Scientist: The target is a bacterial DUF2200 domain-containing protein, possibly just one domain of it: MDTVIYWFTGYDKEGLQAQLEKEVDIETFFAEAPQMHPNASKIKGVVCGVRVEEIADPLMQKIRWLDKLVDELAKGKAMEKVLRS

The starting nanobody, numbered sequentially like the target, is: DVQLVESGGGLVQPGGSLRLSCAYSGSISSIIGIDWYRQAPGKERELVAGIFILGKKSADSTNYADSVKGRFTISRDSAKNTVYLQMNSLKPEDTAVYYCNALSWIDFRFTHYWGQGTQVTVSS

The two are predicted to dock like this:
């Protein structure tokens, strides 16, 4: 779980903990991410009936991108395939 | 924890209208999205409409399945902690059990919660 978040957002353990302690909302969480991964645009497919590559709103897309990665991991996809290269 | 209760289902004629309600309770500040799904007998559950609830800085964002665009409208009444699905111009193919789903985000973890469903039947 945390490995996916680190890859996707560029947070490290300390940075993630700091945002937890500040209780930031999800908009602020993504706005303050150190480095959204450049390969995030390679995340394609459907999560909860939504095709993630077709989402126009940037914040909504980031939310669904992360939702998709978490879903893939929960369904047993190998970490090296979850983390797009 | 988040609890969801759907209501408003029923029997309606083709061309008719219904409004479904999804009342949410519990850890409601953690909810970032509410979706409506439907499942007809022998078919897979499919997304109908969704609304993102991002809090104070962003307006709600909505999305719809192609099969319902222009006929269904999703909306939210934050004072009542309720999401509505207004279904107009109903067709027999809209017959299904309709479920609401909440996407919750706590401690950077996503959790999906489901309601029990409400039956919608479109028949003459």
């Amino acid at each position: 779980m945390d490995t996916v978040i680190y890859w996707f957002t560029g947070y490290d353990k300390e940075g993630l903990q700091a945002q937890l302690e500040k209780e930031v909302d999800i908009e602020t969480f993504f706005a303050e991410a150190p480095q959204m991964h450049p390969n995030a645009s390679k995340i394609k497919g459907v999560v909860c009936g939504v095709r993630v590559e077709e989402i126009a709103d940037p914040l909504m897309q980031k939310i669904r991108w992360l939702d998709k990665l978490v879903d893939e991991l929960a369904k047993g996809k190998a970490m090296e395939k979850v983390l797009r290269s | 924890d988040v609890q969801l209760v759907e209501s408003g289902g029923g029997l309606v004629q083709p061309g008719g209208s219904l409004r479904l309600s999804c009342a949410y309770s519990g850890s409601i500040s953690s909810i970032i999205g509410i979706d409506w799904y439907r499942q007809a007998p022998g078919k897979e559950r499919e997304l109908v409409a969704g609304i993102f609830i991002l809090g104070k800085k962003s307006a709600d964002s909505t999305n719809y399945a192609d099969s319902v665009k222009g006929r269904f409208t999703i909306s939210r009444d934050s004072a009542k902690n309720t999401v509505y699905l207004q279904m107009n111009s109903l067709k027999p193919e809209d017959t299904a059990v309709y479920y609401c789903n909440a996407l919750s985000w706590i401690d950077f973890r996503f959790t999906h919660y489901w309601g029990q469903g409400t039956q919608v039947t479109v028949s003459s």

Every structure and outcome here is computed, and none rests on measured binding.

Is the nanobody with the swap W105L predicted to bind more or less tightly than the starting design?

Colleague: Less tightly. The binder's W105, in CDR3, lies against target D25, I26 and F29. With leucine there, no reliable pose emerges, which suggests that this patch needs the broad indole ring. We keep the starting design.

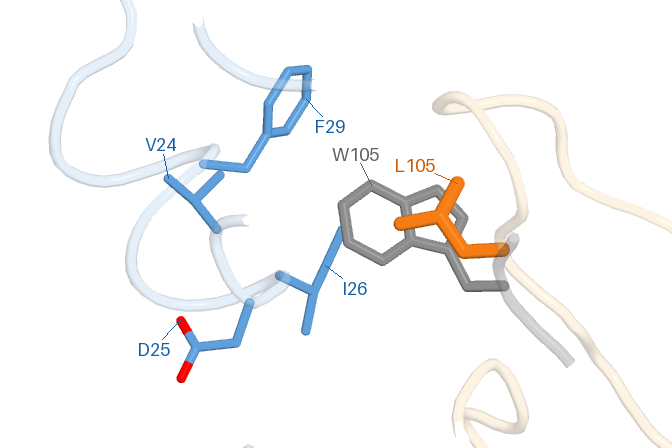
W105L beside target V24, D25, I26 and F29, with the old side chain gray, the new one orange and target residues blue. These views use one predicted model apiece and draw its polar contacts as dashes; the text counts only contacts that most of the models share.

Scientist: Should F108T count as a gain in predicted binding?

Colleague: No, it is a loss. F108, also in CDR3, nestles among target L16, Q19, L20 and F29. The threonine variant has no convincing placement, probably because a short, polar side chain cannot cover this largely hydrophobic patch.

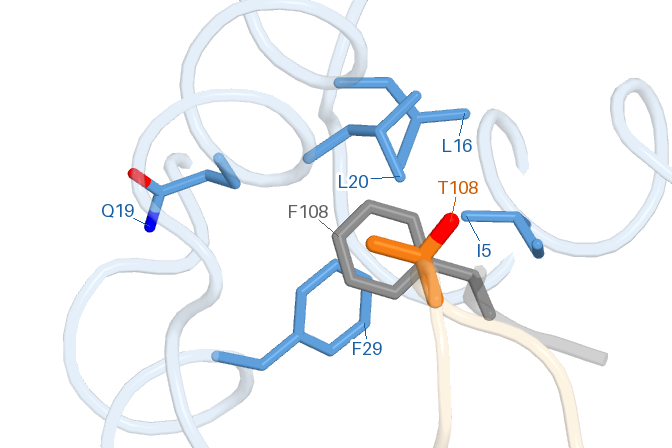
F108T with target I5, L16, Q19, L20 and F29.

Scientist: Does L54R/L103E tend to improve or spoil modelled binding?

Colleague: It improves it, and becomes the current lead. In CDR2, L54 rests on target L59 and M60, whereas R54 keeps L59 and forms a salt bridge with target D57. In CDR3, L103 only grazes target I63, R64 and D67, whereas E103 pairs with R64, despite the like charge of D67 nearby.

The pose also shifts. Binder I32 reaches target I63, binder F52 reaches target L59, and binder K56 makes a backbone hydrogen bond with target D25. Meanwhile binder D35 loses its salt bridge to target R64, and framework Y37 lets go of target C48. The new charge pairs plausibly outweigh those losses, but this step cannot divide the credit between the swaps.

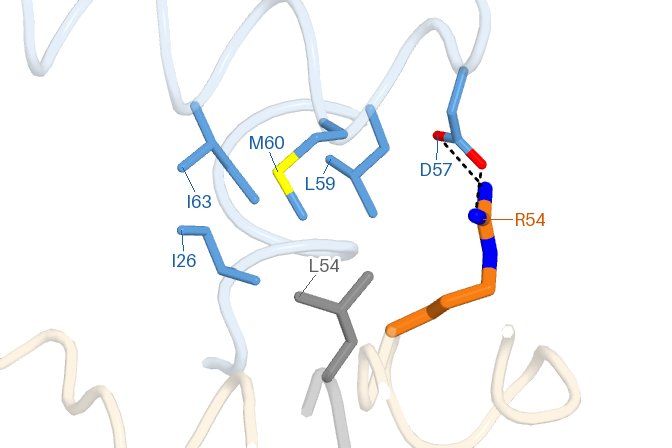
L54R with target I26, D57, L59, M60 and I63.

Scientist: With G33I added, is the expected grip tighter or looser?

Colleague: Tighter, so G33I joins the current lead. The glycine in CDR1 makes no lasting contact, while isoleucine settles against target M60, apparently filling unused space. Binder D35 regains target R64, and binder Y37 again touches target C48 and hydrogen-bonds to its backbone. A few contacts go, including binder R54 with target L59.

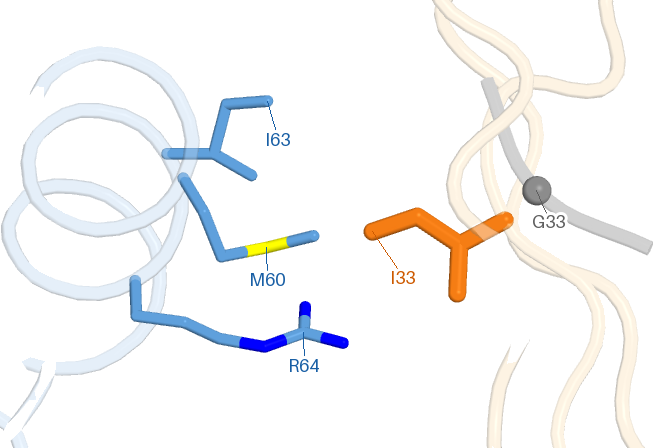
G33I with target M60, I63 and R64.

Scientist: Is E103V a gain-of-binding variant in the predictions?

Colleague: No, it loses a great deal. Valine gives up the salt bridge to target R64 and finds no stable contact of its own. Binder I33 moves from target M60 to R64, and the framework's Y37 hydrogen bond and L47 contact with target G49 disappear. I infer that the negative charge at 103 helps seat the whole binder, so the glutamate stays.

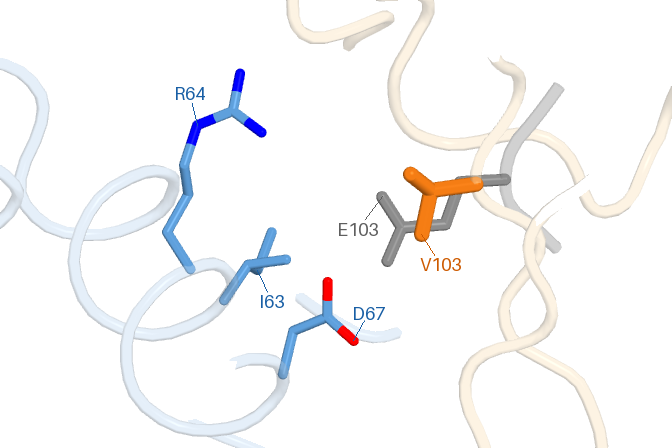
E103V with target I63, R64 and D67.

Scientist: Does F52L help or harm predicted binding?

Colleague: It harms it. The binder's F52, in CDR2, spans target L59, M60 and I63, but leucine reaches only the first two. Although binder I33 picks up I63, the same two framework contacts are lost. The ring seems better sized for this hydrophobic helix face.

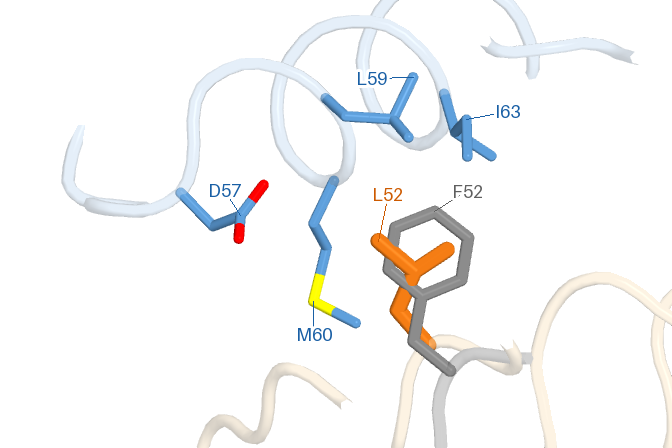
F52L with target D57, L59, M60 and I63.

Scientist: How does R54N compare with the current lead in computed affinity?

Colleague: It is much weaker. Arginine forms a salt bridge with target D57, while the shorter, neutral asparagine merely brushes target E27. Both reach and positive charge probably matter beside these acidic residues, and R54 remains.

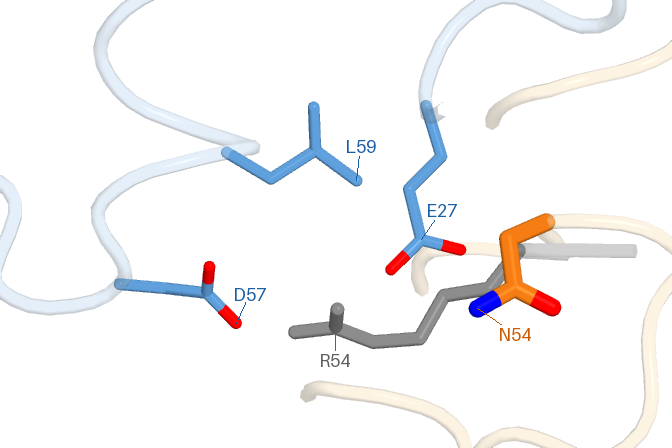
R54N with target E27, D57 and L59.

Scientist: Would you class I33L as a predicted gain?

Colleague: No, as a loss. Either side chain touches target M60, so that contact does not explain the difference. With leucine, however, binder D35 parts from target R64, and binder Y37 and L47 lose their packing against target C48 and G49. Isoleucine's branch near the backbone may position its neighbours better.

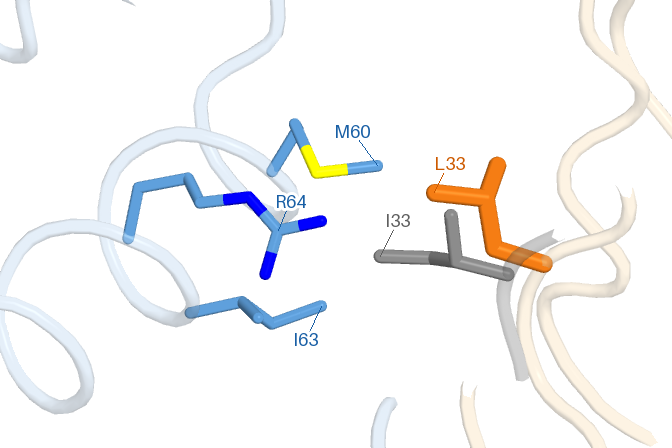
I33L with target M60, I63 and R64.

Scientist: And is I33D expected to improve binding or spoil it?

Colleague: To spoil it badly. Aspartate abandons target M60 for a salt bridge with target R64, while binder D35 loses its own bridge to that arginine. In effect, one acid replaces another and a hydrophobic contact is forfeited. With binder E103 also nearby, the negative charges may be crowded.

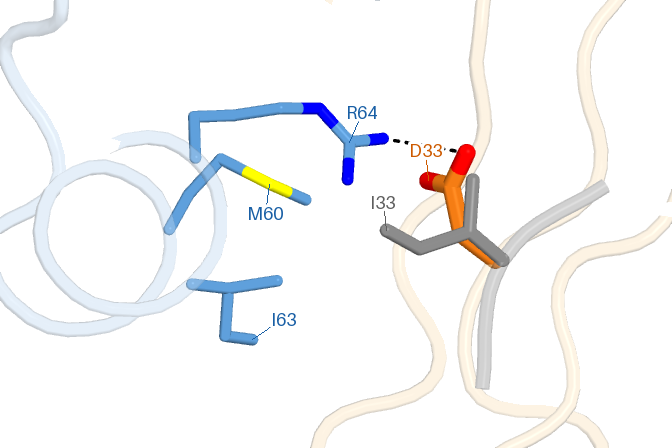
I33D with target M60, I63 and R64.

Scientist: Does the E103R variant bind more or less strongly in the model?

Colleague: Far less strongly, and without a dependable pose to inspect. The swap replaces target R64's acidic partner with another positive charge, so repulsion is a likely cause.

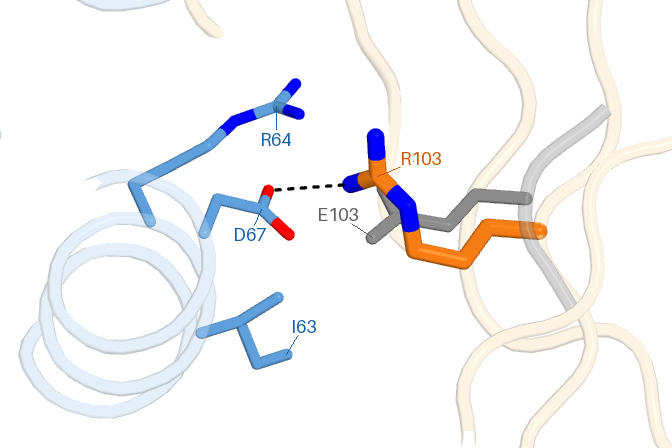
E103R with target I63, R64 and D67.

Scientist: Does E103K gain predicted binding?

Colleague: No, it also loses heavily. Lysine lies against target D67, but brings its positive charge close to target R64, where glutamate makes a salt bridge. Binder I33 slips off target M60, and the framework contacts rearrange. Together with valine and arginine, this suggests that pairing with R64 matters more than avoiding the like charge of D67.

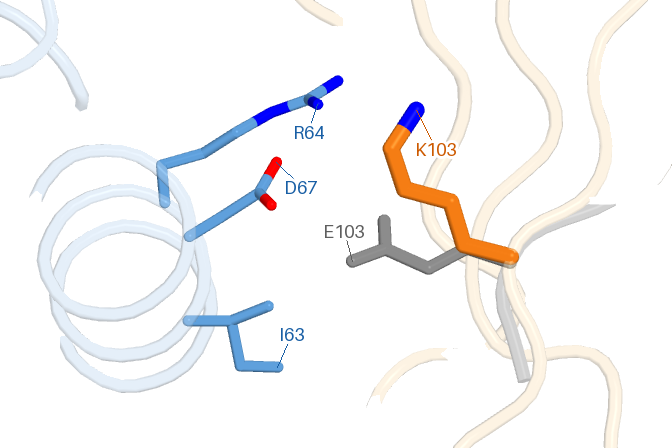
E103K with target I63, R64 and D67.

Scientist: Does K57S/S58G make modelled binding better or worse?

Colleague: It seems to do neither. In CDR2, binder K57 and S58 only skim target T28 and E27, respectively. The new S57 leans on E27 and hydrogen-bonds to it and to target D25, while G58 has no consistent contact. These probably exposed bonds may offer little over bonds to water. The current lead is unchanged.

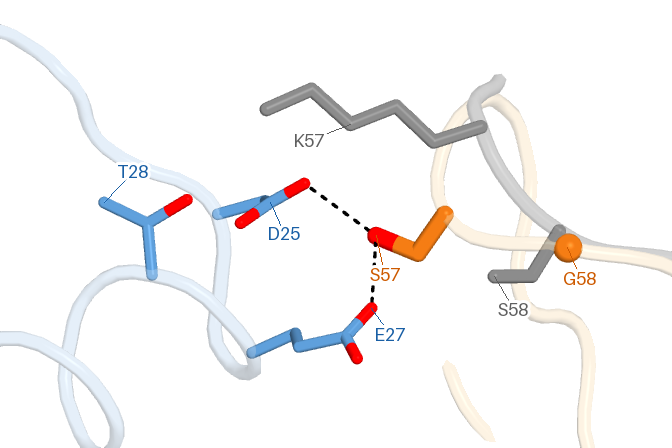
K57S/S58G with target D25, E27 and T28.

Scientist: Is F52I predicted to hold the target more or less firmly?

Colleague: Less firmly. Like leucine, isoleucine keeps target L59 and M60 but misses I63. Binder S61 takes up target D57 while binder R54 loses its bridge there, and binder F110 comes away from target D67. Both aliphatic replacements therefore point to a preference for the longer reach of phenylalanine.

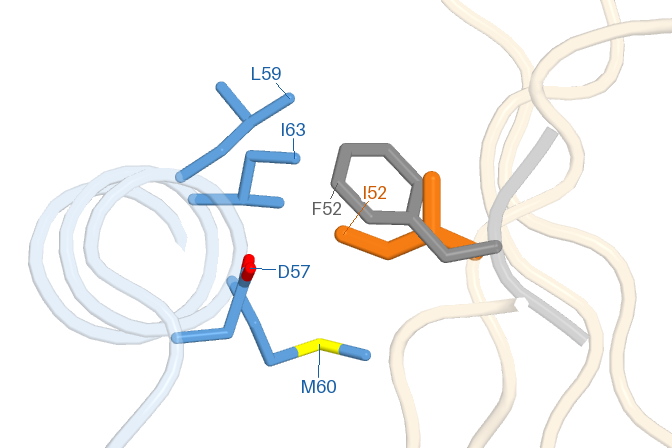
F52I with target D57, L59, M60 and I63.

Scientist: Should I32T/F108Y be considered a computed gain?

Colleague: No, it is a large loss. In CDR1, I32 touches target I26 and I63, but threonine retains only I26. Y108 keeps target L16, L20 and F29, trades Q19 for I5, and hydrogen-bonds to target D2. Its CDR3 neighbours W105, D107 and F110 lose target D25, L20 and L66, respectively. Reduced hydrophobic cover at 32 or a loop displaced by tyrosine could be responsible, and we cannot tell which.

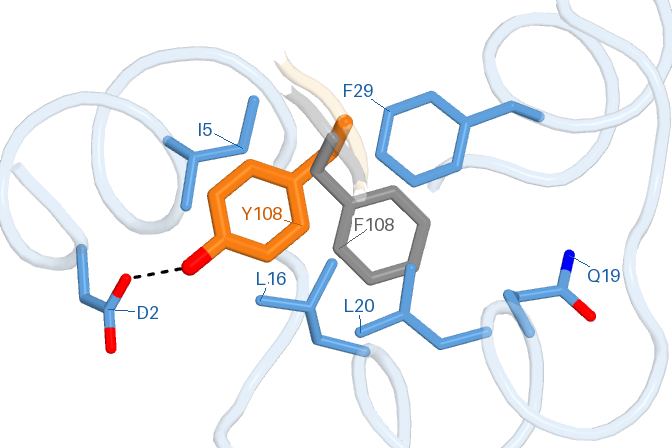
F108Y with target D2, I5, L16, Q19, L20 and F29.

Scientist: What does I33W/D107W do to expected binding?

Colleague: It weakens it greatly. W33 still meets target M60, and W107 in CDR3 adds target E23 to the aspartate's contact with L20. Yet binder D35 loses target R64, and binder Y37 loses target C48 altogether. The added bulk may prop the interface apart, though neither tryptophan can be singled out.

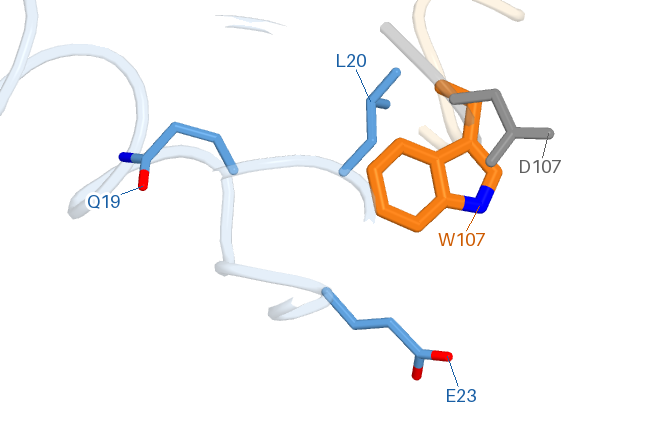
D107W with target Q19, L20 and E23.

Scientist: Is predicted binding stronger or weaker with F108L?

Colleague: Stronger, and the swap is carried forward. Leucine drops the contact with target Q19 but keeps the hydrophobic trio L16, L20 and F29. Binder W105 also gains a hydrogen bond to the backbone of target V24. Unlike threonine, leucine seems large and nonpolar enough for the patch, while perhaps letting the loop settle better than phenylalanine does.

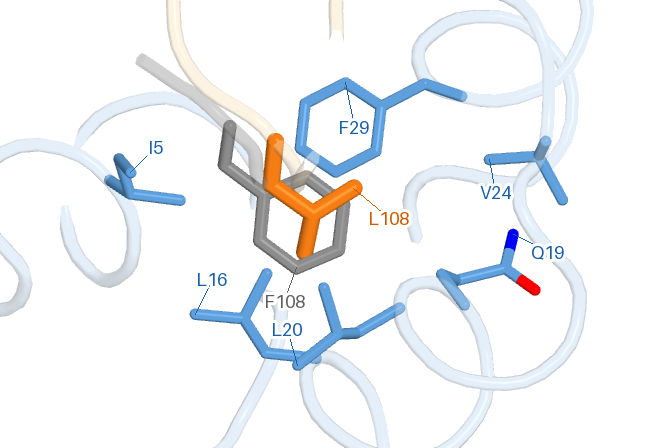
F108L with target I5, L16, Q19, L20, V24 and F29.

Scientist: Which design is best overall?

Colleague: The one carrying G33I/L54R/L103E/F108L. It is predicted to bind far better than the start, with moderate confidence in the modelled interface. Its sequence is: DVQLVESGGGLVQPGGSLRLSCAYSGSISSIIIIDWYRQAPGKERELVAGIFIRGKKSADSTNYADSVKGRFTISRDSAKNTVYLQMNSLKPEDTAVYYCNAESWIDLRFTHYWGQGTQVTVSS

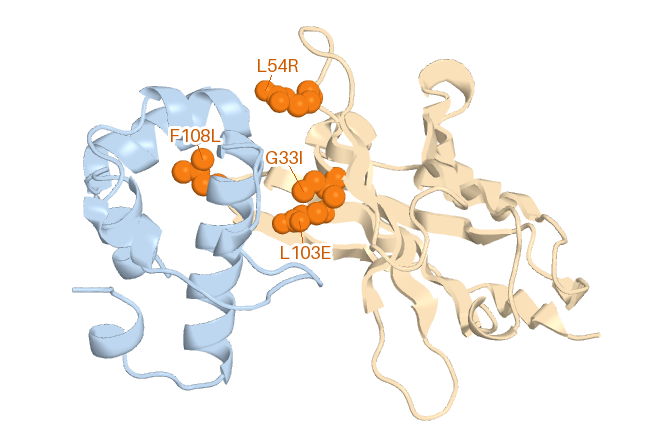
The final complex, with the target pale blue, the binder pale orange and side chains that differ from the start as orange spheres.

Scientist: What does this target want from a binder?

Colleague: The predictions favor hydrophobic cover on two patches. On one, binder W105 lays a large ring over target I26 and F29, while L108 supplies a medium-sized nonpolar side chain for target L16, L20 and F29. On the other, binder F52 stretches an aromatic ring across target L59, M60 and I63, and a beta-branched I33 meets M60. Binder F110 links the patches through target I26, I63 and L66, though no swap tests it.

They also favor matched charges: glutamate at binder 103, alongside D35, facing target R64, and arginine at binder 54, which in the final model bridges to both target E27 and D57.

On these predictions, avoid neutral or positive replacements for the binder's E103, a short neutral residue at 54, smaller aliphatic residues at 52 or 105, a small polar one at 108, and leucine or an acid at 33. Extra hydrogen bonds or bulk promise little by themselves, especially when they come at the cost of existing contacts.